Nanobody mutations against a bacterial helix-turn-helix protein

The site on this bacterial helix-turn-helix domain-containing protein posed a problem of mixed chemistry. Its helices and loops placed nonpolar side chains beside glutamines and charged residues, so a binder had to cover greasy surface without stranding the polar groups nearby.

Target sequence: MKTAIESPQAKAERLLMAMFPDKDDLKKLTASNRSHEKMDLLRQTIAQLIIEGIPTAVIARILKTGQATIQYHARWLEKNGRIVKPSRFAHWIDAREV

Starting nanobody (VHH): QVQLQESGGGLVQSGGSLRLSCAASRNYFLFFKMGWYRQAPGNQRELVASITLAGRKKYVDSVKGRFTISRDIAENTVYLQMNSLNPEDTAVYYCKGERVTASGDNIYWGKGTQVTVSS

The predicted pose of the binder on its target:
Amino acid sequence: MKTAIESPQAKAERLLMAMFPDKDDLKKLTASNRSHEKMDLLRQTIAQLIIEGIPTAVIARILKTGQATIQYHARWLEKNGRIVKPSRFAHWIDAREV
Amino acid sequence: QVQLQESGGGLVQSGGSLRLSCAASRNYFLFFKMGWYRQAPGNQRELVASITLAGRKKYVDSVKGRFTISRDIAENTVYLQMNSLNPEDTAVYYCKGERVTASGDNIYWGKGTQVTVSS
Repeated sequence: MKTAIESPQAKAERLLMAMFPDKDDLKKLTASNRSHEKMDLLRQTIAQLIIEGIPTAVIARILKTGQATIQYHARWLEKNGRIVKPSRFAHWIDAREV
Repeated sequence: QVQLQESGGGLVQSGGSLRLSCAASRNYFLFFKMGWYRQAPGNQRELVASITLAGRKKYVDSVKGRFTISRDIAENTVYLQMNSLNPEDTAVYYCKGERVTASGDNIYWGKGTQVTVSS
């Protein structure tokens, strides 16, 4: 049995494939379409990756967007009481789990 | 853990409509597929409708044109709009959520909600 530590990028890729096992559906997440449904899906996907501890730089790279965009969505989620940092060195967690 | 909660079942006359809802207890526990299954007494549980996180829908032939599955992504909730109901639709309706993990134990069921269609 292999016991190698999974890199943050490998973990993020695995989580995305878990959410979007059909790669054509994953392409819809990153398309230029800016509908409310697509924005909700993007924000929920970002939230799940953040809660799993994926660094925002890795999320930006995997989703082919800027880190500022990812940080904007994280701040939106925090401002709206959806995620929380329990300490300044901790990763974000779902506020409903506190 | 994550729980699925159905609501909206009940008694309705033939030709009537009902709307079922299924909410996950956590917003950020995403299922790649959610769906509705139903089981009448003496029968096996059967697929009614499913929807992927990306929005791809499937229906069993007997409900096409009458039932519509949809979701609210922000609330992690899935719906089944059931129109033109007939007595053959009488069953317990179950919500199912599917998620992939490394362990492979990724199927979540709700407790079910009774739908009864009188003639």

All structures, and all gains or losses in binding, were computed rather than measured. Each mutant was built on the template, meaning the best design up to that point. Mutations were always in the binder, which was numbered sequentially rather than by an antibody scheme.

In the N27T+Y28K mutant, predicted recognition of the target was poorer. In CDR1, Y28 had lain against target Q44, A47, I51, R82 and D94; lysine kept only R82 and added a hydrogen bond to the target G81 backbone. T27 lost the asparagine's hydrogen bond to target R96, and the binder shifted. Reduced coverage of this patch may have contributed.

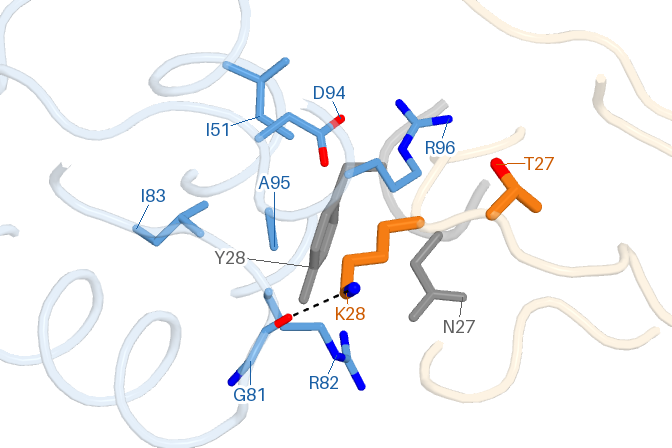
Y28K and N27T, old side chains gray and new ones orange, near target G81, R82, D94 and R96 in blue. Here and below, any dashes link polar atoms that lie close in one sampled model; the text follows the consensus of the predictions, so the two can differ.

Carrying R26K+V100I, the binder formed a weaker modelled interaction than the template. I100 in CDR3 gained packing against target A18, but K26 in CDR1 lost the arginine's salt bridge to target E97, despite keeping its charge.

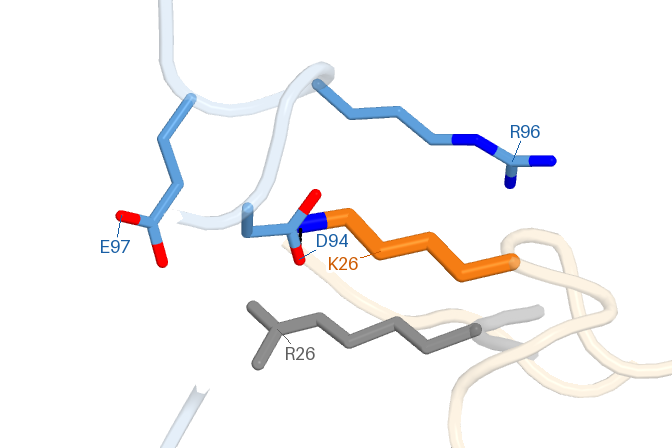
R26K near target D94, R96 and E97.

Evaluating R26N+A54S+R99F suggested poorer predicted binding. The mutations removed the charge paired with target E97, added a hydroxyl in CDR2 beside target D25, and replaced a CDR3 arginine that had grazed target Q48. The mutant could not be placed reliably, so the cause stayed unclear.

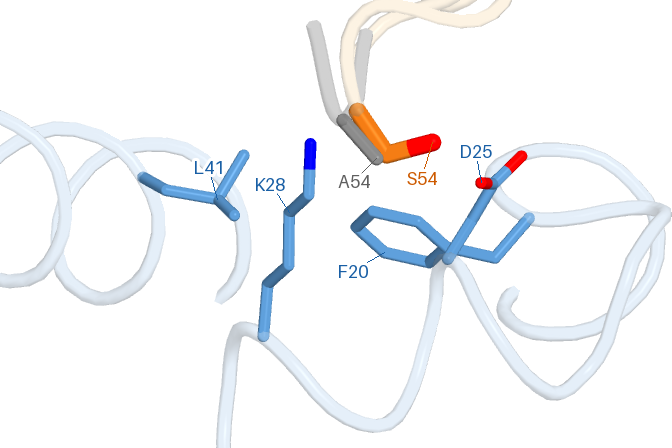
A54S among target F20, D25, K28 and L41.

In a word, the prediction for K33I+N106D was worse. Neither K33 in CDR1 nor N106 in CDR3 had touched the target consistently, and no dependable pose emerged. Contacts did not explain the loss.

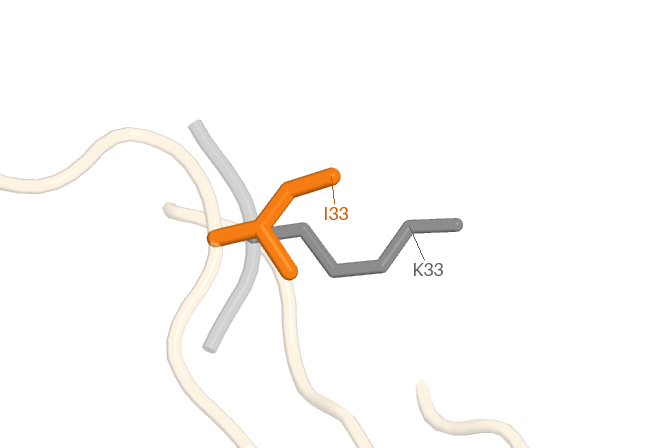
K33I, with no target residue close enough to draw.

Taken together, N27L+Y28H+F32Y appeared roughly binding-neutral in the model, and the template stayed. L27 still rested on target R96 without the hydrogen bond, H28 kept only target R82, and Y32 kept target M19 but not P21. The shifted pose added a backbone hydrogen bond from binder A102 to target E52, which may have helped offset the losses.

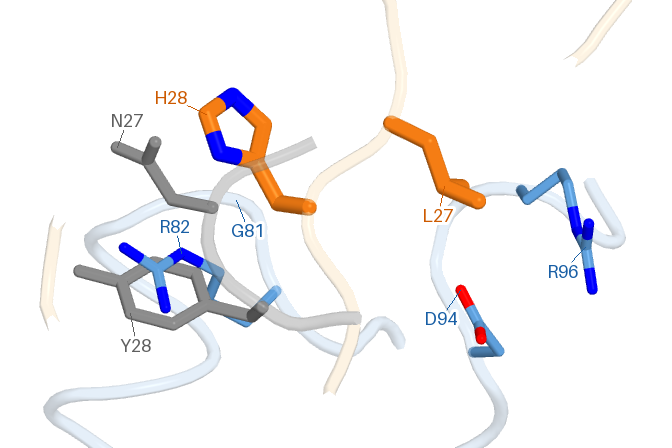
Y28H and N27L near target R82 and R96, with the old binder laid onto the new pose.

In the L30Y+A54R mutant, predicted recognition was far poorer. L30 in CDR1 had packed against target M19 and Q44, and A54 against target D25. Both replacements were bulkier and might have crowded the interface, though there was no reliable pose to check.

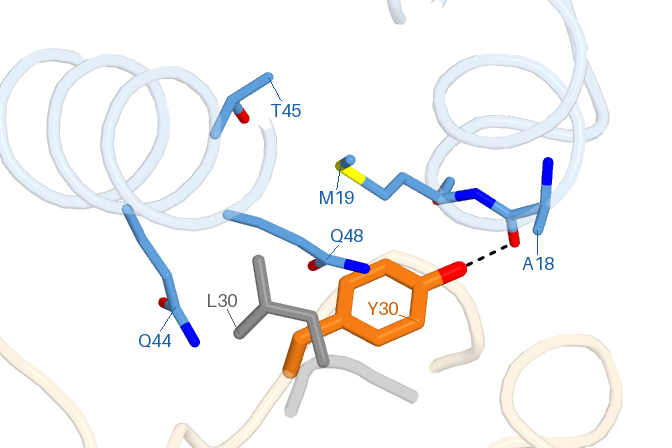
L30Y near target M19, Q44 and Q48.

With Y28F+F31I+F32N, the modelled interaction was stronger, and this mutant became the template. F28 lay against target R82 and R96. The I31 backbone hydrogen-bonded to target Q44, where F31 had made no lasting contact, and N32 traded packing on target M19 and P21 for a hydrogen bond to Q48. The binder shifted, losing its R26 salt bridge and two hydrogen bonds but linking its A54 backbone to target K28. Pairing both target glutamines plausibly helped, although no mutation was isolated.

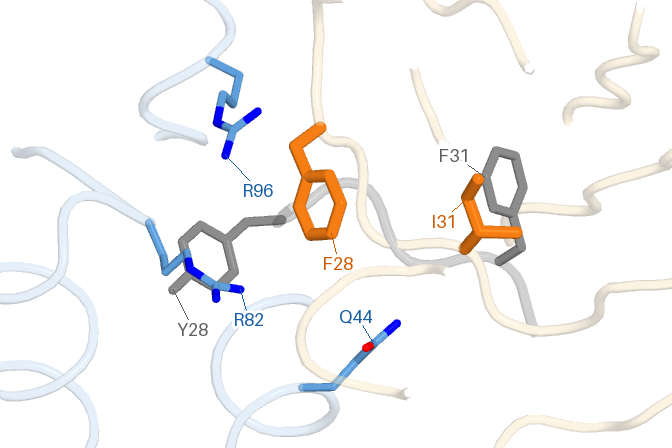
Y28F and F31I near target Q44, R82 and R96, with the old binder laid onto the new pose.

The calculation for L53S+A54S suggested poorer binding. L53 in CDR2 had nestled against target F20, L41 and Q44, whereas serine hardly reached the first two. S54 hydrogen-bonded to target D25, but binder N32 lost its bond to target Q48. New polar contacts apparently did not repay the lost hydrophobic packing.

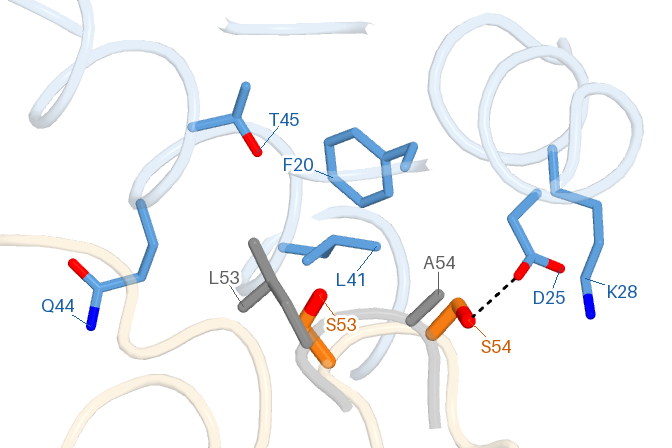
L53S and A54S near target F20, D25, L41 and Q44.

The computed verdict on L30G+S103D was about neutral, leaving the template unchanged. Glycine gave up the leucine's packing on target Q44, A47 and Q48 but made a backbone hydrogen bond to Q48. D103 in CDR3, like the serine, found no steady partner. New contacts between binder R26 and target R82 may have compensated, despite their like charges.

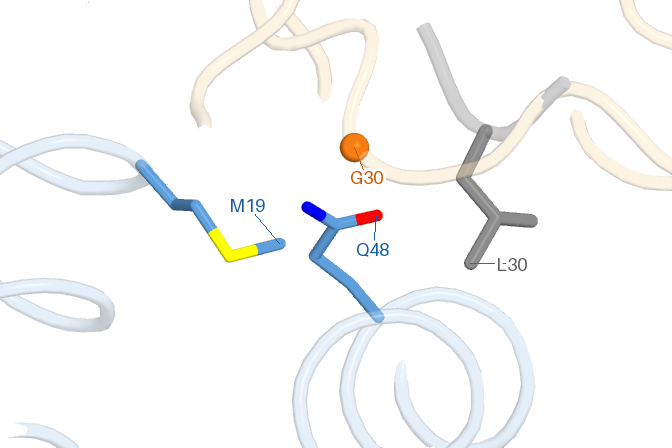
L30G near target M19 and Q48, with the old binder laid onto the new pose.

As a pair, A54L+A102I appeared to strongly disfavor predicted binding. Both alanines had held their backbones close to the target, A54 hydrogen-bonding to target K28 and A102 in CDR3 to target R14 and E52. Larger side chains may have obstructed that approach, but the mutant's pose was too uncertain to tell.

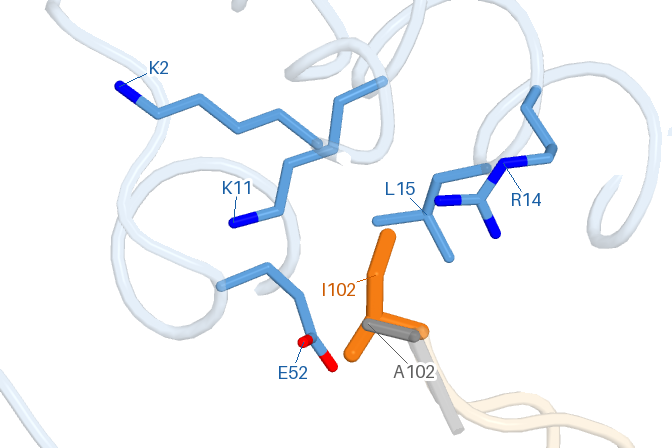
A102I near target K11, R14, L15 and E52.

In the N27V+D105T mutant, predicted recognition was better, and both mutations entered the template. N27 had only brushed target R96, and neither V27 nor either residue at CDR3 position 105 made a steady contact. The contacts left this gain unexplained.

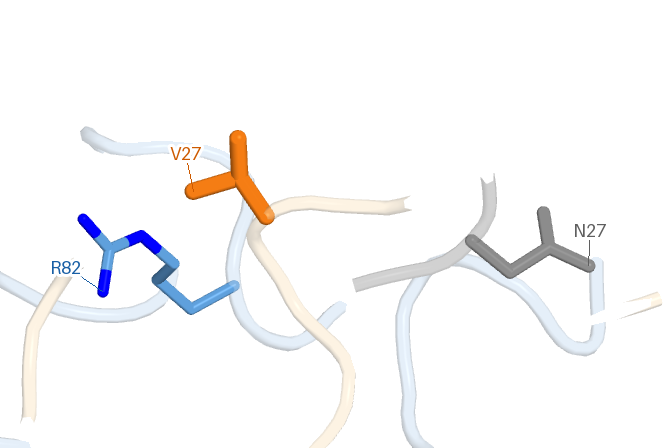
N27V near target R82, with the old binder laid onto the new pose.

Carrying F28Y+N32V+V100R, the binder formed a far weaker modelled interaction. V32 touched target M19 but could not replace the asparagine's hydrogen bond to target Q48, and binder I31 lost its bond to target Q44. Y28 and R100 lost packing on target G81 and M19, respectively. Disturbed pairing with the glutamines was one plausible cause among several.

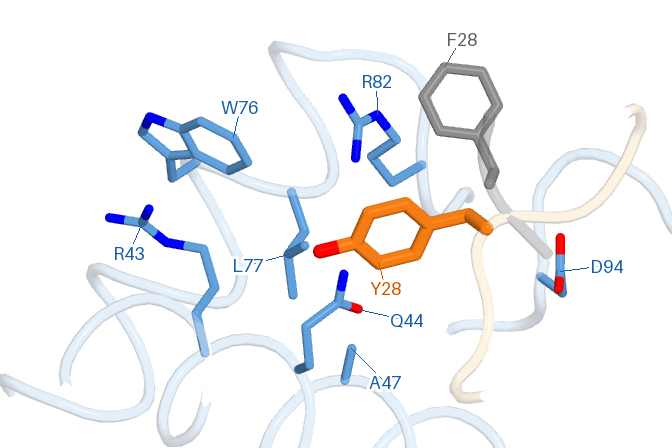
F28Y near target Q44, A47, R82 and D94.

Evaluating F29L+L53F suggested poorer predicted binding. In CDR1, L29 met target A47 instead of R96. F53 kept the leucine's partners and added target M19 and T45, yet the bond from binder I31 to target Q44 disappeared. The broader CDR2 contact may have come at the expense of CDR1's fit.

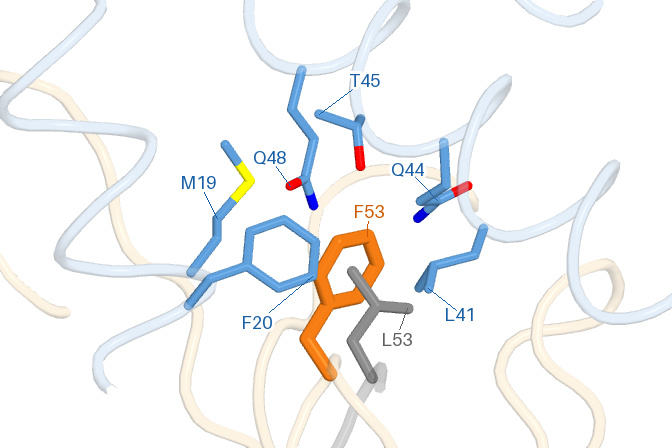
L53F among target M19, F20, L41, Q44 and T45.

In short, the prediction for F29D+L30F was far worse. D29 exchanged aromatic packing on target R96 for a salt bridge, while F30 reached only target Q44 of the leucine's three partners. Binder I31 lost its bond to target Q44, and framework I73 left target L41. The new charge pair apparently could not offset these losses.

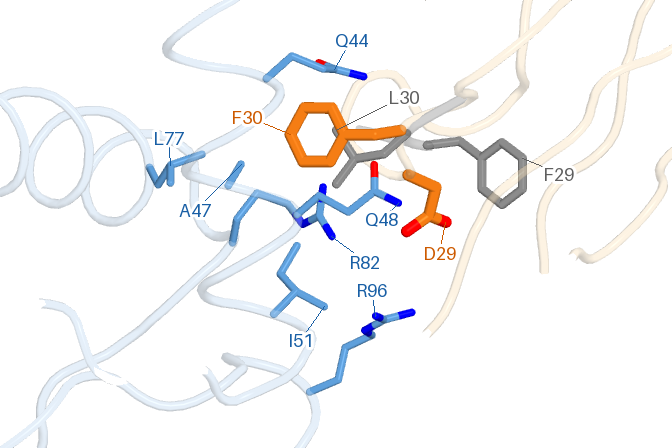
L30F and F29D near target Q44, A47, Q48 and R96.

Taken together, L30F+S103A appeared to favor binding in the model, and this mutant became the template. F30 kept target Q44, A47 and Q48 and extended to I51, R82, I83 and D94, a partly nonpolar surface suited to a broad ring. A103 made no steady contact, so the ring was the likelier contributor, though it was not tested alone. Its poorer fit beside D29 suggested that it depended on its neighbor.

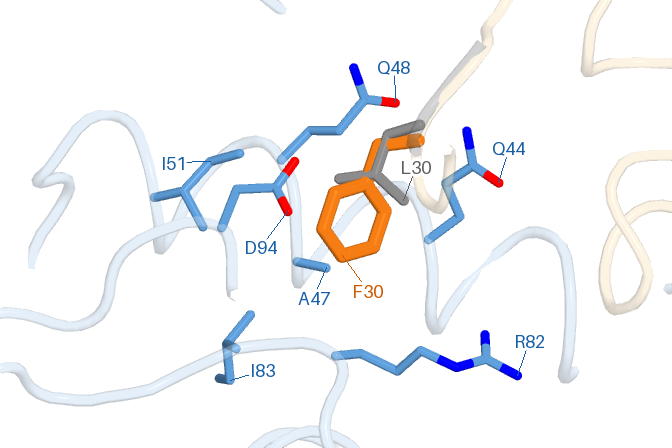
L30F among target Q44, A47, Q48, I51, R82, I83 and D94.

In the F28Y+L53F mutant, predicted recognition was poorer. F28 had only skimmed target R96, whereas Y28 packed against target R82 and R96 and made a backbone hydrogen bond to target D94. F53 found no partners beyond the leucine's, and binder F30 lost target I83. The added bulk may have unsettled the fit.

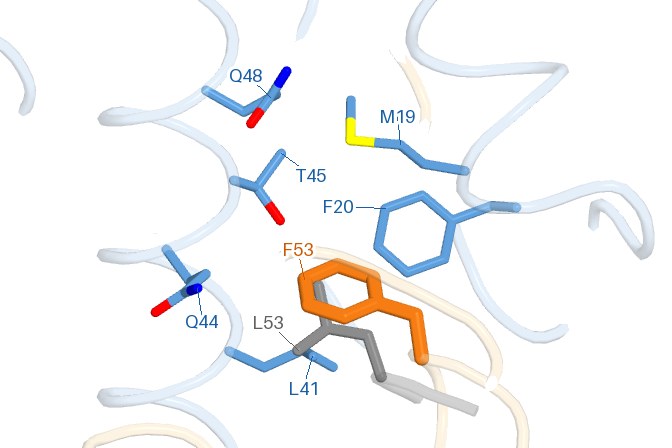
L53F near target F20, L41 and Q44.

With L53M+R56H+A102V, the modelled interaction was far weaker than the template's. R56 in CDR2 had formed salt bridges with target D22 and D25; histidine, shorter and mostly neutral, only hydrogen-bonded and packed with D25. M53 added target M19, while V102 gained packing but lost the backbone bond to target E52. Binder F30 also slipped off target R82 and I83. Lost charge pairing probably contributed.

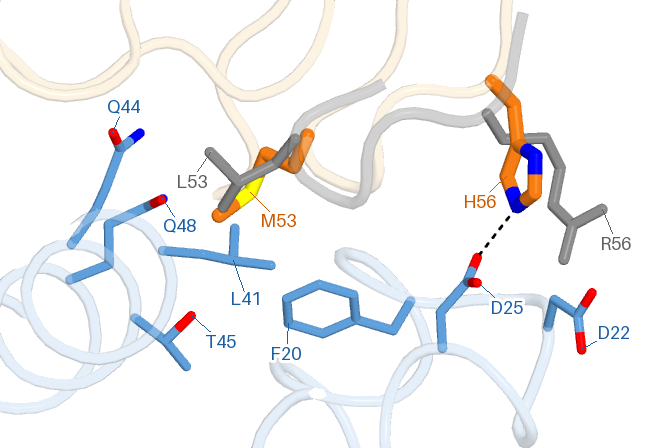
L53M and R56H near target F20, D22, D25 and L41.

The best design carried N27V+Y28F+L30F+F31I+F32N+S103A+D105T and was predicted to bind far better than the starting nanobody, with a confidently modelled interface.

Final sequence: QVQLQESGGGLVQSGGSLRLSCAASRVFFFINKMGWYRQAPGNQRELVASITLAGRKKYVDSVKGRFTISRDIAENTVYLQMNSLNPEDTAVYYCKGERVTAAGTNIYWGKGTQVTVSS

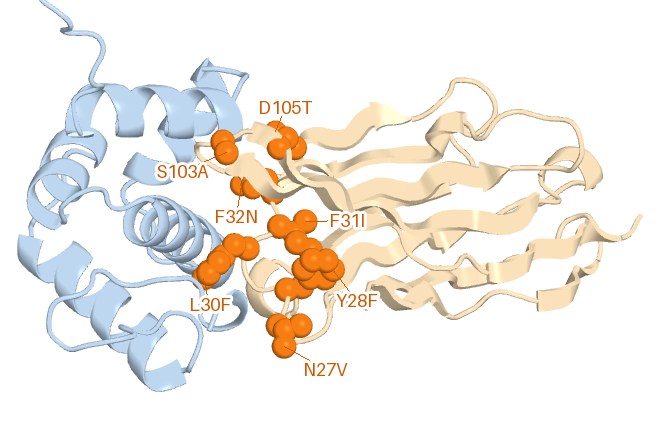
The final complex, with the target pale blue, the binder pale orange and side chains differing from the start as orange spheres.

Overall, the predictions favored a CDR1 combining aromatic packing with polar pairing: F29 against target R82 and R96, F30 across the patch around target A47, I51 and I83, and the I31 backbone and N32 bonded to target Q44 and Q48. In CDR2 they favored leucine at 53 against target F20 and L41, a small alanine at 54, and arginine at 56 for target D22 and D25. CDR3 supplied a salt bridge from R99 to target D94 and backbone hydrogen bonds from V100 and A102.

The warnings were less certain, since mutations always came in combination. The predictions argued against bulk at binder positions 54 and 102, serine or phenylalanine at 53, aspartate at 29, and removal of the amide at 32 or the charge at 56. Added contacts tended not to pay when they displaced the existing hydrogen bonds or the packing of F30.